Client: The target is a DUF2007 domain-containing protein from Cyanobacteriota, with this sequence: MEQTHKIIEFPNLPLAVYREIAAHLRQLEGVSVDLIPQTSSEFDYYQSQIAGLSVSWTSDAETRVKQILDYYKNRY

The starting nanobody is: QVQLVETGGGLVQAGGSLRLSCATSGFLVRDYLTGWYRQAPGKERELVASILRYGVTVYADSVKGRFTISRDNAKNTISLEMNSLKPDDTAVYYCNINLSPGSLDDNWGQGTQVTVSS

This is the structural model for those sequences.
Amino acid sequence: MEQTHKIIEFPNLPLAVYREIAAHLRQLEGVSVDLIPQTSSEFDYYQSQIAGLSVSWTSDAETRVKQILDYYKNRY
Amino acid sequence: QVQLVETGGGLVQAGGSLRLSCATSGFLVRDYLTGWYRQAPGKERELVASILRYGVTVYADSVKGRFTISRDNAKNTISLEMNSLKPDDTAVYYCNINLSPGSLDDNWGQGTQVTVSS
């Protein structure tokens, strides 16, 4: 079964929120998530800030992935 | 209006190099998640490389060490330097931008064909 792989970037979310998003996504069958560290030299010290998410999903999970992402997009 | 136009594709022998360029208008490339995807016949479009807003890059495992994504904020372009090309790299390459952070809604160019002969 082929997977869709996309990079997802939210504006200015803290590490804790990115961890929360990743945790919810990982609960879905057929979904993998990696946190992408913010490695910019312009990065102010803000506790392992995350640049974005690397997310892969099977087609069966796409609707639920969108729902989770939309929840966080609309909240923050 | 947003436009993305890919150039630089063509026919190249295995082991060769190509540089793809994506001319953009209607937005500033530095402000958005941008990238390159590719699609071979009969296959789904797959991620090749992305550059995130603050400059962090991500690559597909199949191209790490061979391809380099970059952007030129002054020219408002996104580039993909492809070295050590293999026949398996044959595909239509698409430039991509996400203008709605946190969403899966992307904007795509028309694509440029890359063909790698053995």

Consultant: Every structure and binding change discussed here is a model's prediction, not a measurement.

Client: What does R53Q do, numbering sequentially along each chain?

Consultant: Computed binding is essentially unchanged, so the starting design remains the parent sequence. The binder's Arg53, in CDR2, makes a backbone hydrogen bond to the target's Glu9 and rests against Pro11. Glutamine keeps the bond and loses the proline contact, which suggests that neither this contact nor the positive charge is essential.

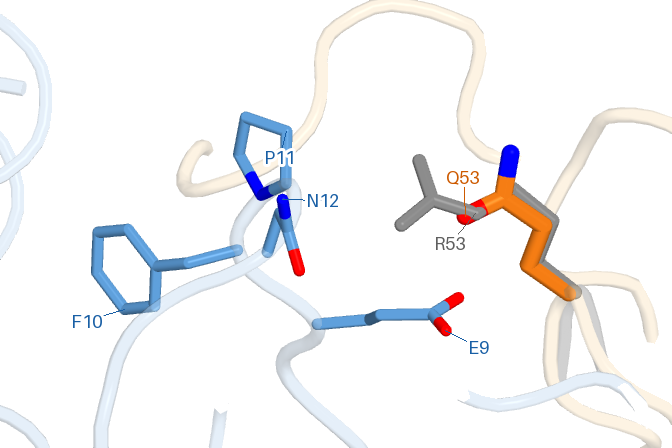
R53Q near the target's Glu9 and Pro11, with the old side chain in gray, the new one in orange and target residues in blue. Here and below, any dashes link polar atoms that lie close in one sampled model; the text follows the consensus of the predictions, so the two can differ.

Client: What about P101V, in CDR3?

Consultant: Predicted affinity decreases. The binder's Pro101 lies against the target's Pro11, and valine touches Phe10 as well. Elsewhere, the binder's Arg53 gains a salt bridge to the target's Glu9, while its Ser100 loses a hydrogen bond to the target's Lys73. Proline's rigid ring may hold the loop in a useful shape, so it stays.

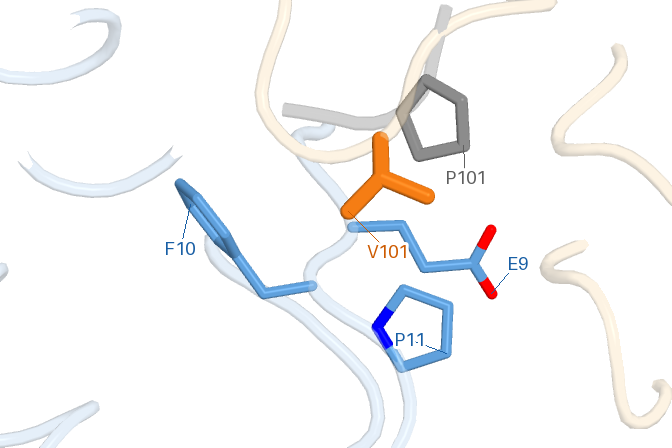
P101V beside the target's Glu9, Phe10 and Pro11.

Client: And Y54I?

Consultant: That replacement is expected to hurt and is dropped. Tyr54, in the binder's CDR2, leans on the target's Gln38. Isoleucine keeps that contact and adds Phe43 and Ala51, so the contacts alone don't explain the decline. A flat ring with a hydroxyl may suit this partly polar loop better.

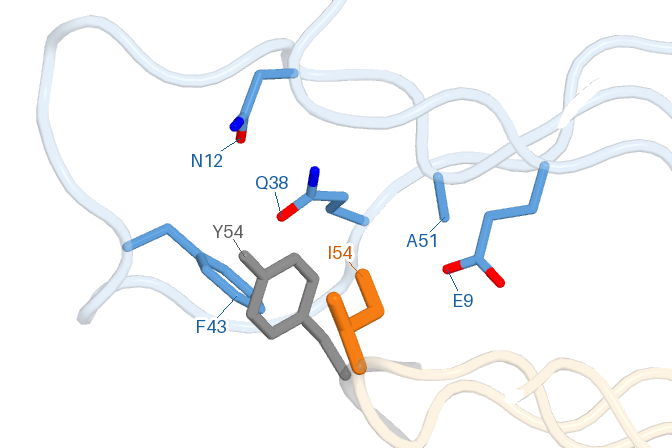
Y54I with the target's Gln38, Phe43 and Ala51.

Client: How does R53N fare?

Consultant: Computed binding goes down, and Arg53 stays. Asparagine keeps the backbone bond to the target's Glu9 and presses against that residue, but leaves Pro11. The binder's neighboring Tyr54 also shifts from the target's Gln38 to a hydrogen bond with Gln47. Since glutamine gives up Pro11 harmlessly, this rearrangement is the likelier cause.

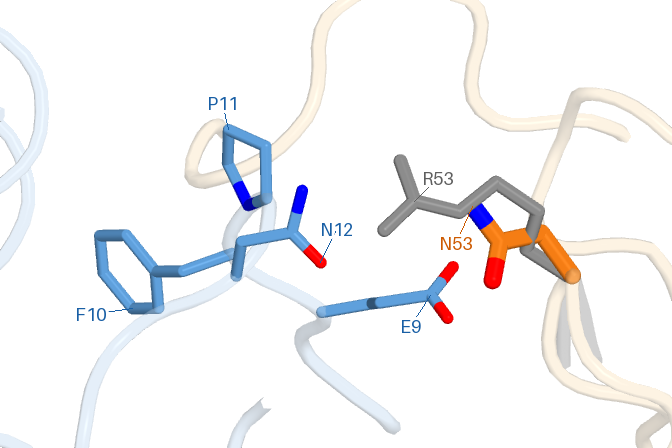
R53N near the target's Glu9 and Pro11.

Client: What happens with L52I?

Consultant: Predicted affinity falls, so leucine is retained. From CDR2, the binder's Leu52 touches the target's Ile7, Glu9 and Ala51, and isoleucine adds Ile36. However, the binder's Arg53 exchanges its backbone bond to Glu9 for a salt bridge. Branching closer to the main chain may disturb the loop's fit, even though the two side chains are the same size.

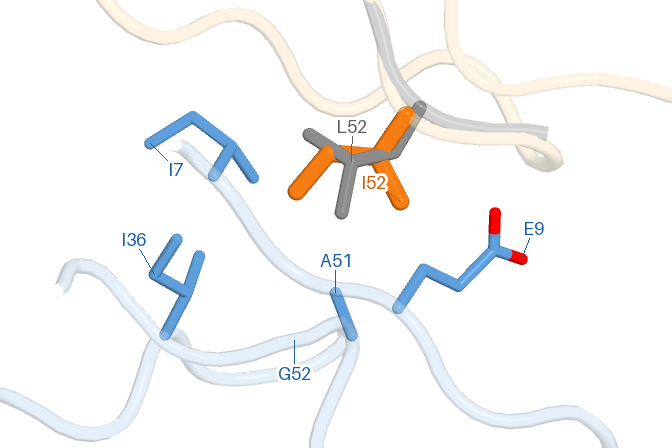
L52I among the target's Ile7, Glu9, Ile36 and Ala51.

Client: What does the model make of V56M?

Consultant: It is expected to hurt, and the parent sequence stands. Methionine at this CDR2 position touches the target's Gln38 and Ala51, just as valine does. The binder's Arg53 gains a salt bridge to Glu9, but its Tyr54 and Val58 lose the target's Gln38 and Ile36, respectively. The larger side chain probably displaces its neighbors.

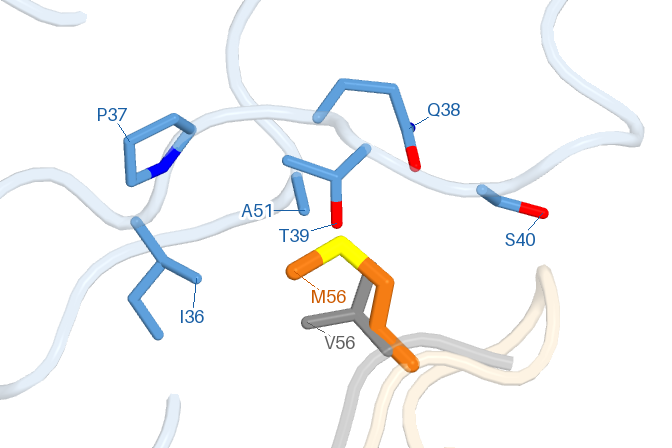
V56M alongside the target's Ile36, Gln38 and Ala51.

Client: And L33T, in CDR1?

Consultant: Computed binding holds about level. Threonine preserves the contact that the binder's Leu33 makes with the target's Ile7 and adds a hydrogen bond to Glu9, which also forms a salt bridge with the binder's Arg53. These polar gains may only repay the cost of shedding water. Leu33 stays.

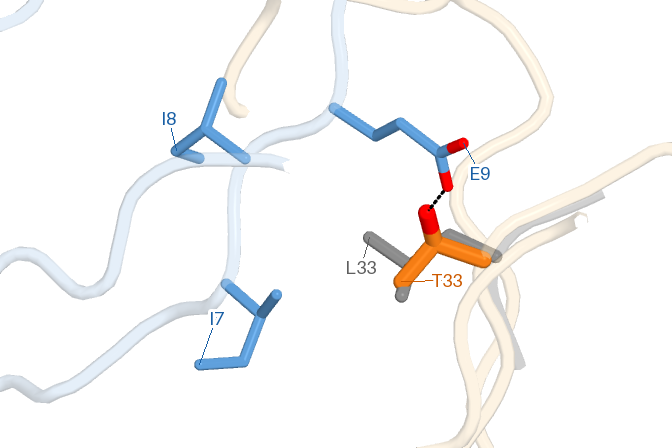
L33T next to the target's Ile7 and Glu9.

Client: What comes of D106Y?

Consultant: Predicted affinity increases, and this becomes the parent sequence. The binder's Asp106, in CDR3, forms a salt bridge with the target's Lys6. Tyrosine instead lies against that lysine and hydrogen-bonds to the backbone of Ile7. The binder's framework residue Tyr37 also gains a hydrogen bond to the backbone of the target's His5, and its Leu104 gains a backbone bond to Lys6. Gripping this target strand appears to be worth more than the charge pair, perhaps because water weakens surface salt bridges.

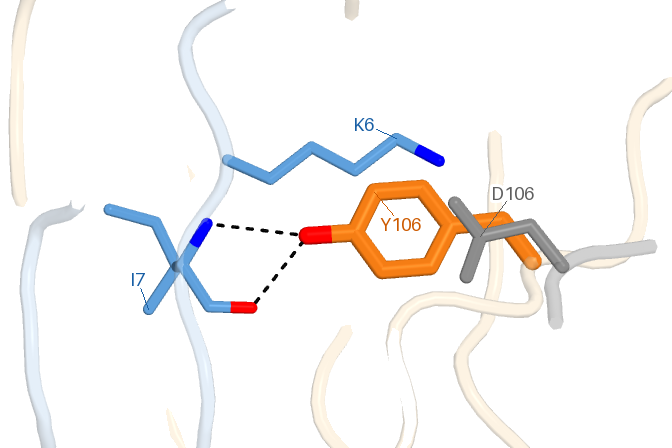
D106Y against the target's Lys6 and Ile7.

Client: With Tyr106 in place, what does G102S do?

Consultant: It makes little difference to computed binding and isn't kept. Like the binder's Gly102 in CDR3, serine bonds backbone to backbone with the target's Glu9. It adds contact with Phe10 and Lys73, but the binder's Ser100 loses its bond to Lys73 and its Leu47 leaves the target's Ile7. Gains and losses seem to cancel.

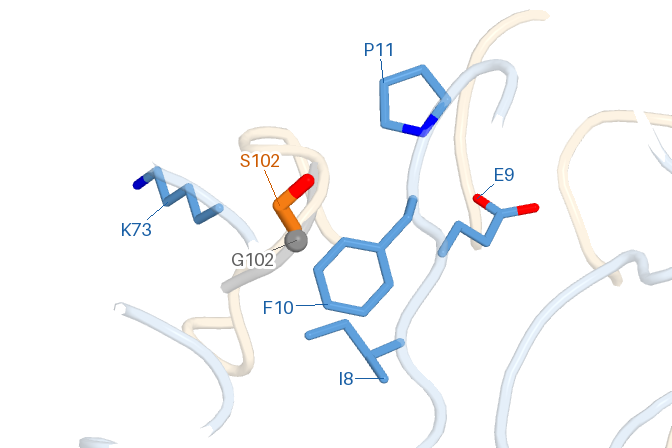
G102S near the target's Glu9, Phe10 and Lys73.

Client: How about S50T?

Consultant: Predicted affinity is about the same, so Ser50 remains. This binder CDR2 residue only grazes the target's Ile7, and threonine's extra methyl group makes fuller contact. A salt bridge also appears between the binder's Arg71 and the target's Glu42. Ile7 may already be covered well enough by other binder residues.

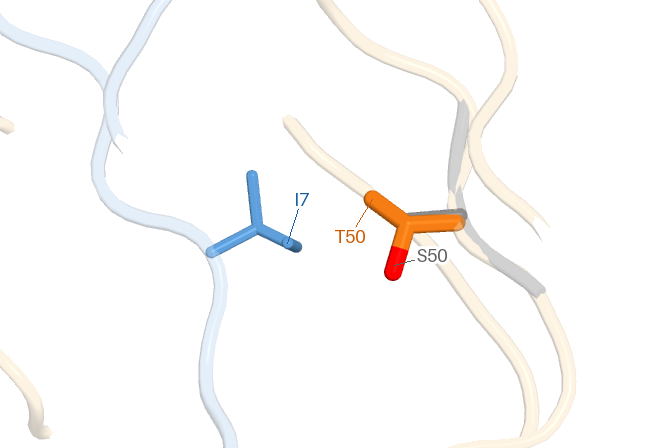
S50T beside the target's Ile7.

Client: And R53W?

Consultant: Computed binding drops, and the replacement is set aside. In the current parent sequence, Arg53 contributes its backbone bond to the target's Glu9. Tryptophan keeps it, adds a side-chain hydrogen bond there and lies against Glu9 and Pro11. Those contacts don't account for the result, although the position may prefer a long, flexible side chain such as arginine or glutamine.

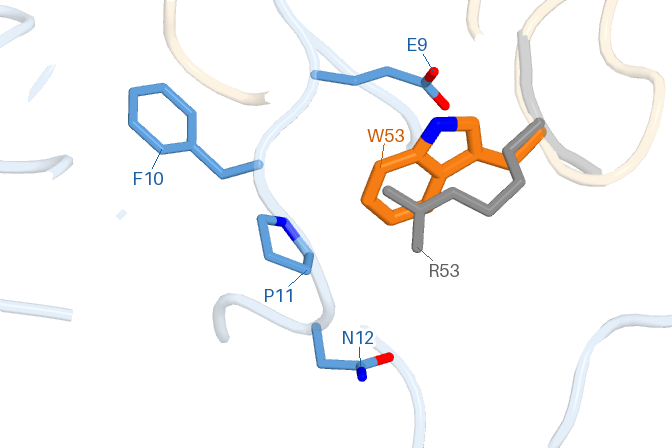
R53W by the target's Glu9 and Pro11.

Client: What is the effect of S100N?

Consultant: It is expected neither to help nor to hurt, and serine stays. At this binder CDR3 position, both residues hydrogen-bond to Lys73 on a target helix. Either a hydroxyl or an amide oxygen can accept a bond from lysine, so the two plausibly do the same job.

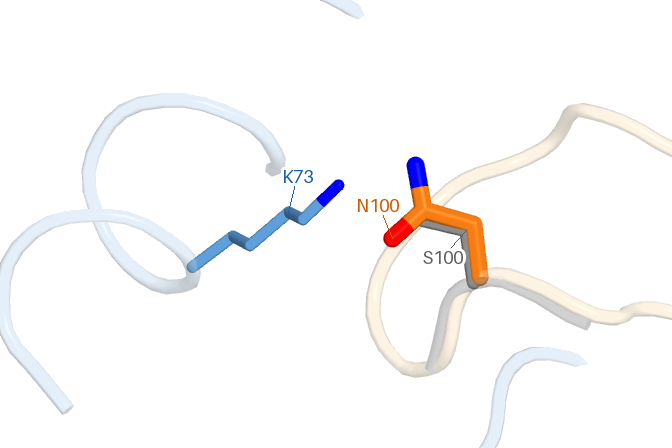
S100N with the target's Lys73.

Client: What about L33Y?

Consultant: Predicted affinity decreases, leaving Leu33 in place. Tyrosine touches the target's Ile7 just as leucine does, so the contacts offer no clear reason. Given that threonine is tolerated, the ring may simply be too bulky here.

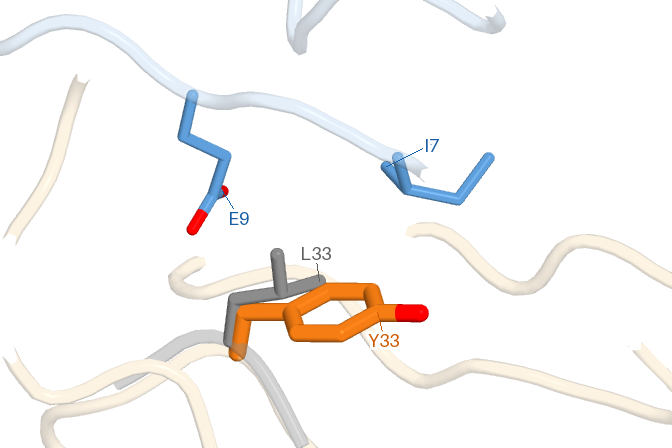
L33Y next to the target's Ile7 and Glu9.

Client: And L104Y?

Consultant: Computed binding goes up, making this the new parent sequence. The binder's Leu104, in CDR3, touches the target's Lys6, Ile8, Trp57 and Leu69. Tyrosine keeps the backbone bond to Lys6 but shifts its side-chain contacts to the helix, lying along Lys66, Leu69 and Asp70 and hydrogen-bonding to Asp70. Elsewhere, the binder's Leu33 gains contact with the target's Glu9, and its Ser100 loses the bond to Lys73. A nonpolar ring with a polar tip seems well matched to this mixed helical surface.

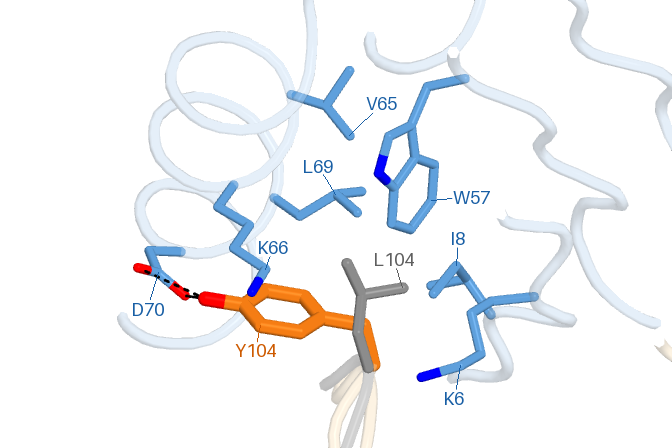
L104Y among the target's Lys6, Ile8, Trp57, Lys66, Leu69 and Asp70.

Client: On that background, how does V56Y do?

Consultant: It is expected to hurt, so valine is kept. Tyrosine abandons the target's Gln38 and Ala51 for Ile36, while the binder's Val58 moves from Ile36 to the target's Ile7. As with methionine, a larger residue appears to upset the arrangement around this compact site.

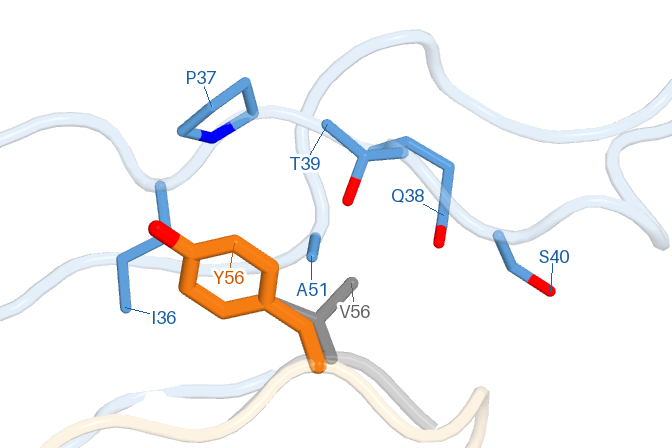
V56Y near the target's Ile36, Gln38 and Ala51.

Client: What does L52R do?

Consultant: Predicted affinity falls sharply, and Leu52 stays. Leucine sits against the target's Ile7 and Ala51. With arginine, the model cannot place the binder reliably, so its contacts can't be interpreted. A long, charged side chain is probably a poor fit for a nonpolar spot where even isoleucine does worse than leucine.

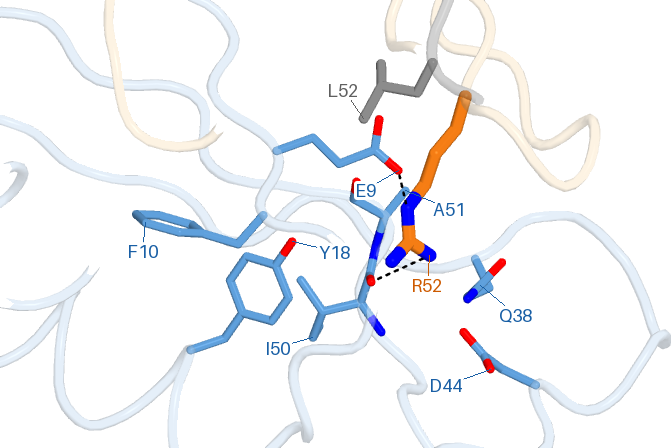
L52R with the target's Glu9, Gln38 and Ala51 among the residues drawn.

Client: And Y106N?

Consultant: Computed binding goes down steeply, so the parent sequence keeps Tyr106. Asparagine hardly reaches the target's Lys6 and loses the hydrogen bond to the Ile7 backbone. New contacts from the binder's CDR2 to the target's Glu9 and Ile7 don't compensate. Together with the aspartate comparison, this suggests that tyrosine's reach and broad ring matter here.

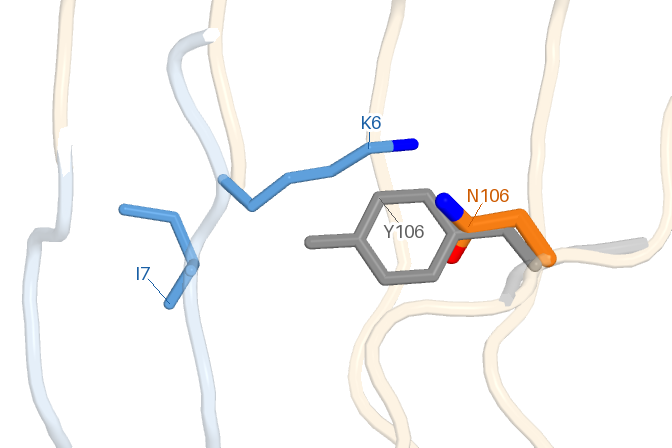
Y106N against the target's Lys6 and Ile7.

Client: What happens with Y104R?

Consultant: Predicted affinity decreases, and Tyr104 is retained. Arginine keeps the backbone bond to the target's Lys6 and the contacts with Lys66 and Leu69, adding Trp57 and a salt bridge to Glu62. It loses Asp70, though, and the binder's Tyr37 loses contact with Lys6, while its Ser100 regains the bond to the target's Lys73. Leucine also lacks the Asp70 bond, which hints that this bond is part of tyrosine's advantage.

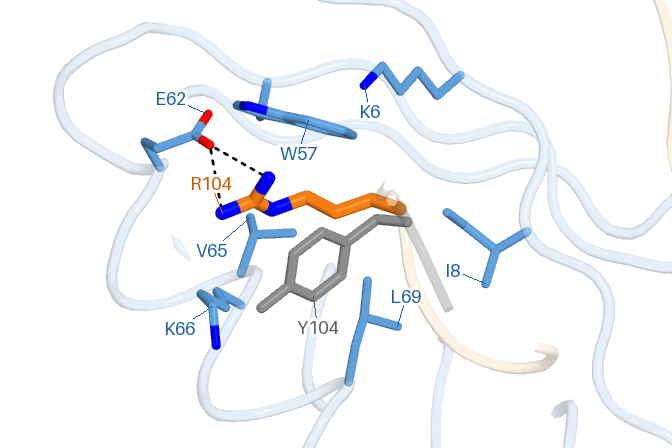
Y104R among the target's Trp57, Glu62, Lys66 and Leu69.

Client: Which design comes out best overall?

Consultant: The one carrying L104Y/D106Y. Its computed binding is far better than the starting design's, and its interface is predicted with confidence. Its sequence is: QVQLVETGGGLVQAGGSLRLSCATSGFLVRDYLTGWYRQAPGKERELVASILRYGVTVYADSVKGRFTISRDNAKNTISLEMNSLKPDDTAVYYCNINLSPGSYDYNWGQGTQVTVSS

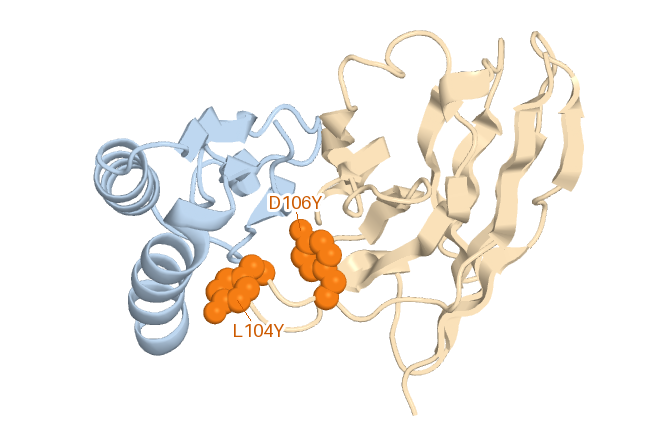
The final complex, with the target in pale blue, the binder in pale orange and the side chains that differ from the start as orange spheres.

Client: So what does this target want from a binder?

Consultant: The predictions favor a grip on the target's stretch from His5 to Glu9, extended onto the nearby helix. The binder's Tyr37, Arg53, Gly102, Tyr104 and Tyr106 supply hydrogen bonds involving the backbone, while its Leu33, Leu47 and Leu52 cover the target's Ile7. Tyrosine is preferred at binder position 106, against the target's Lys6, and at 104, where it spans Leu69 and reaches Asp70.

Around that core, the predictions favor leucine at binder position 52, tyrosine at 54, compact valine at 56 and proline at 101. There is some freedom for threonine at 33 or 50, glutamine at 53, asparagine at 100 and serine at 102. The clearest things to avoid are arginine at 52 and asparagine at 106, followed by added bulk at 33 or 56 and tryptophan or asparagine at 53. Extra contacts or salt bridges are not enough on their own, as several steps gain them while computed binding stays level or goes down.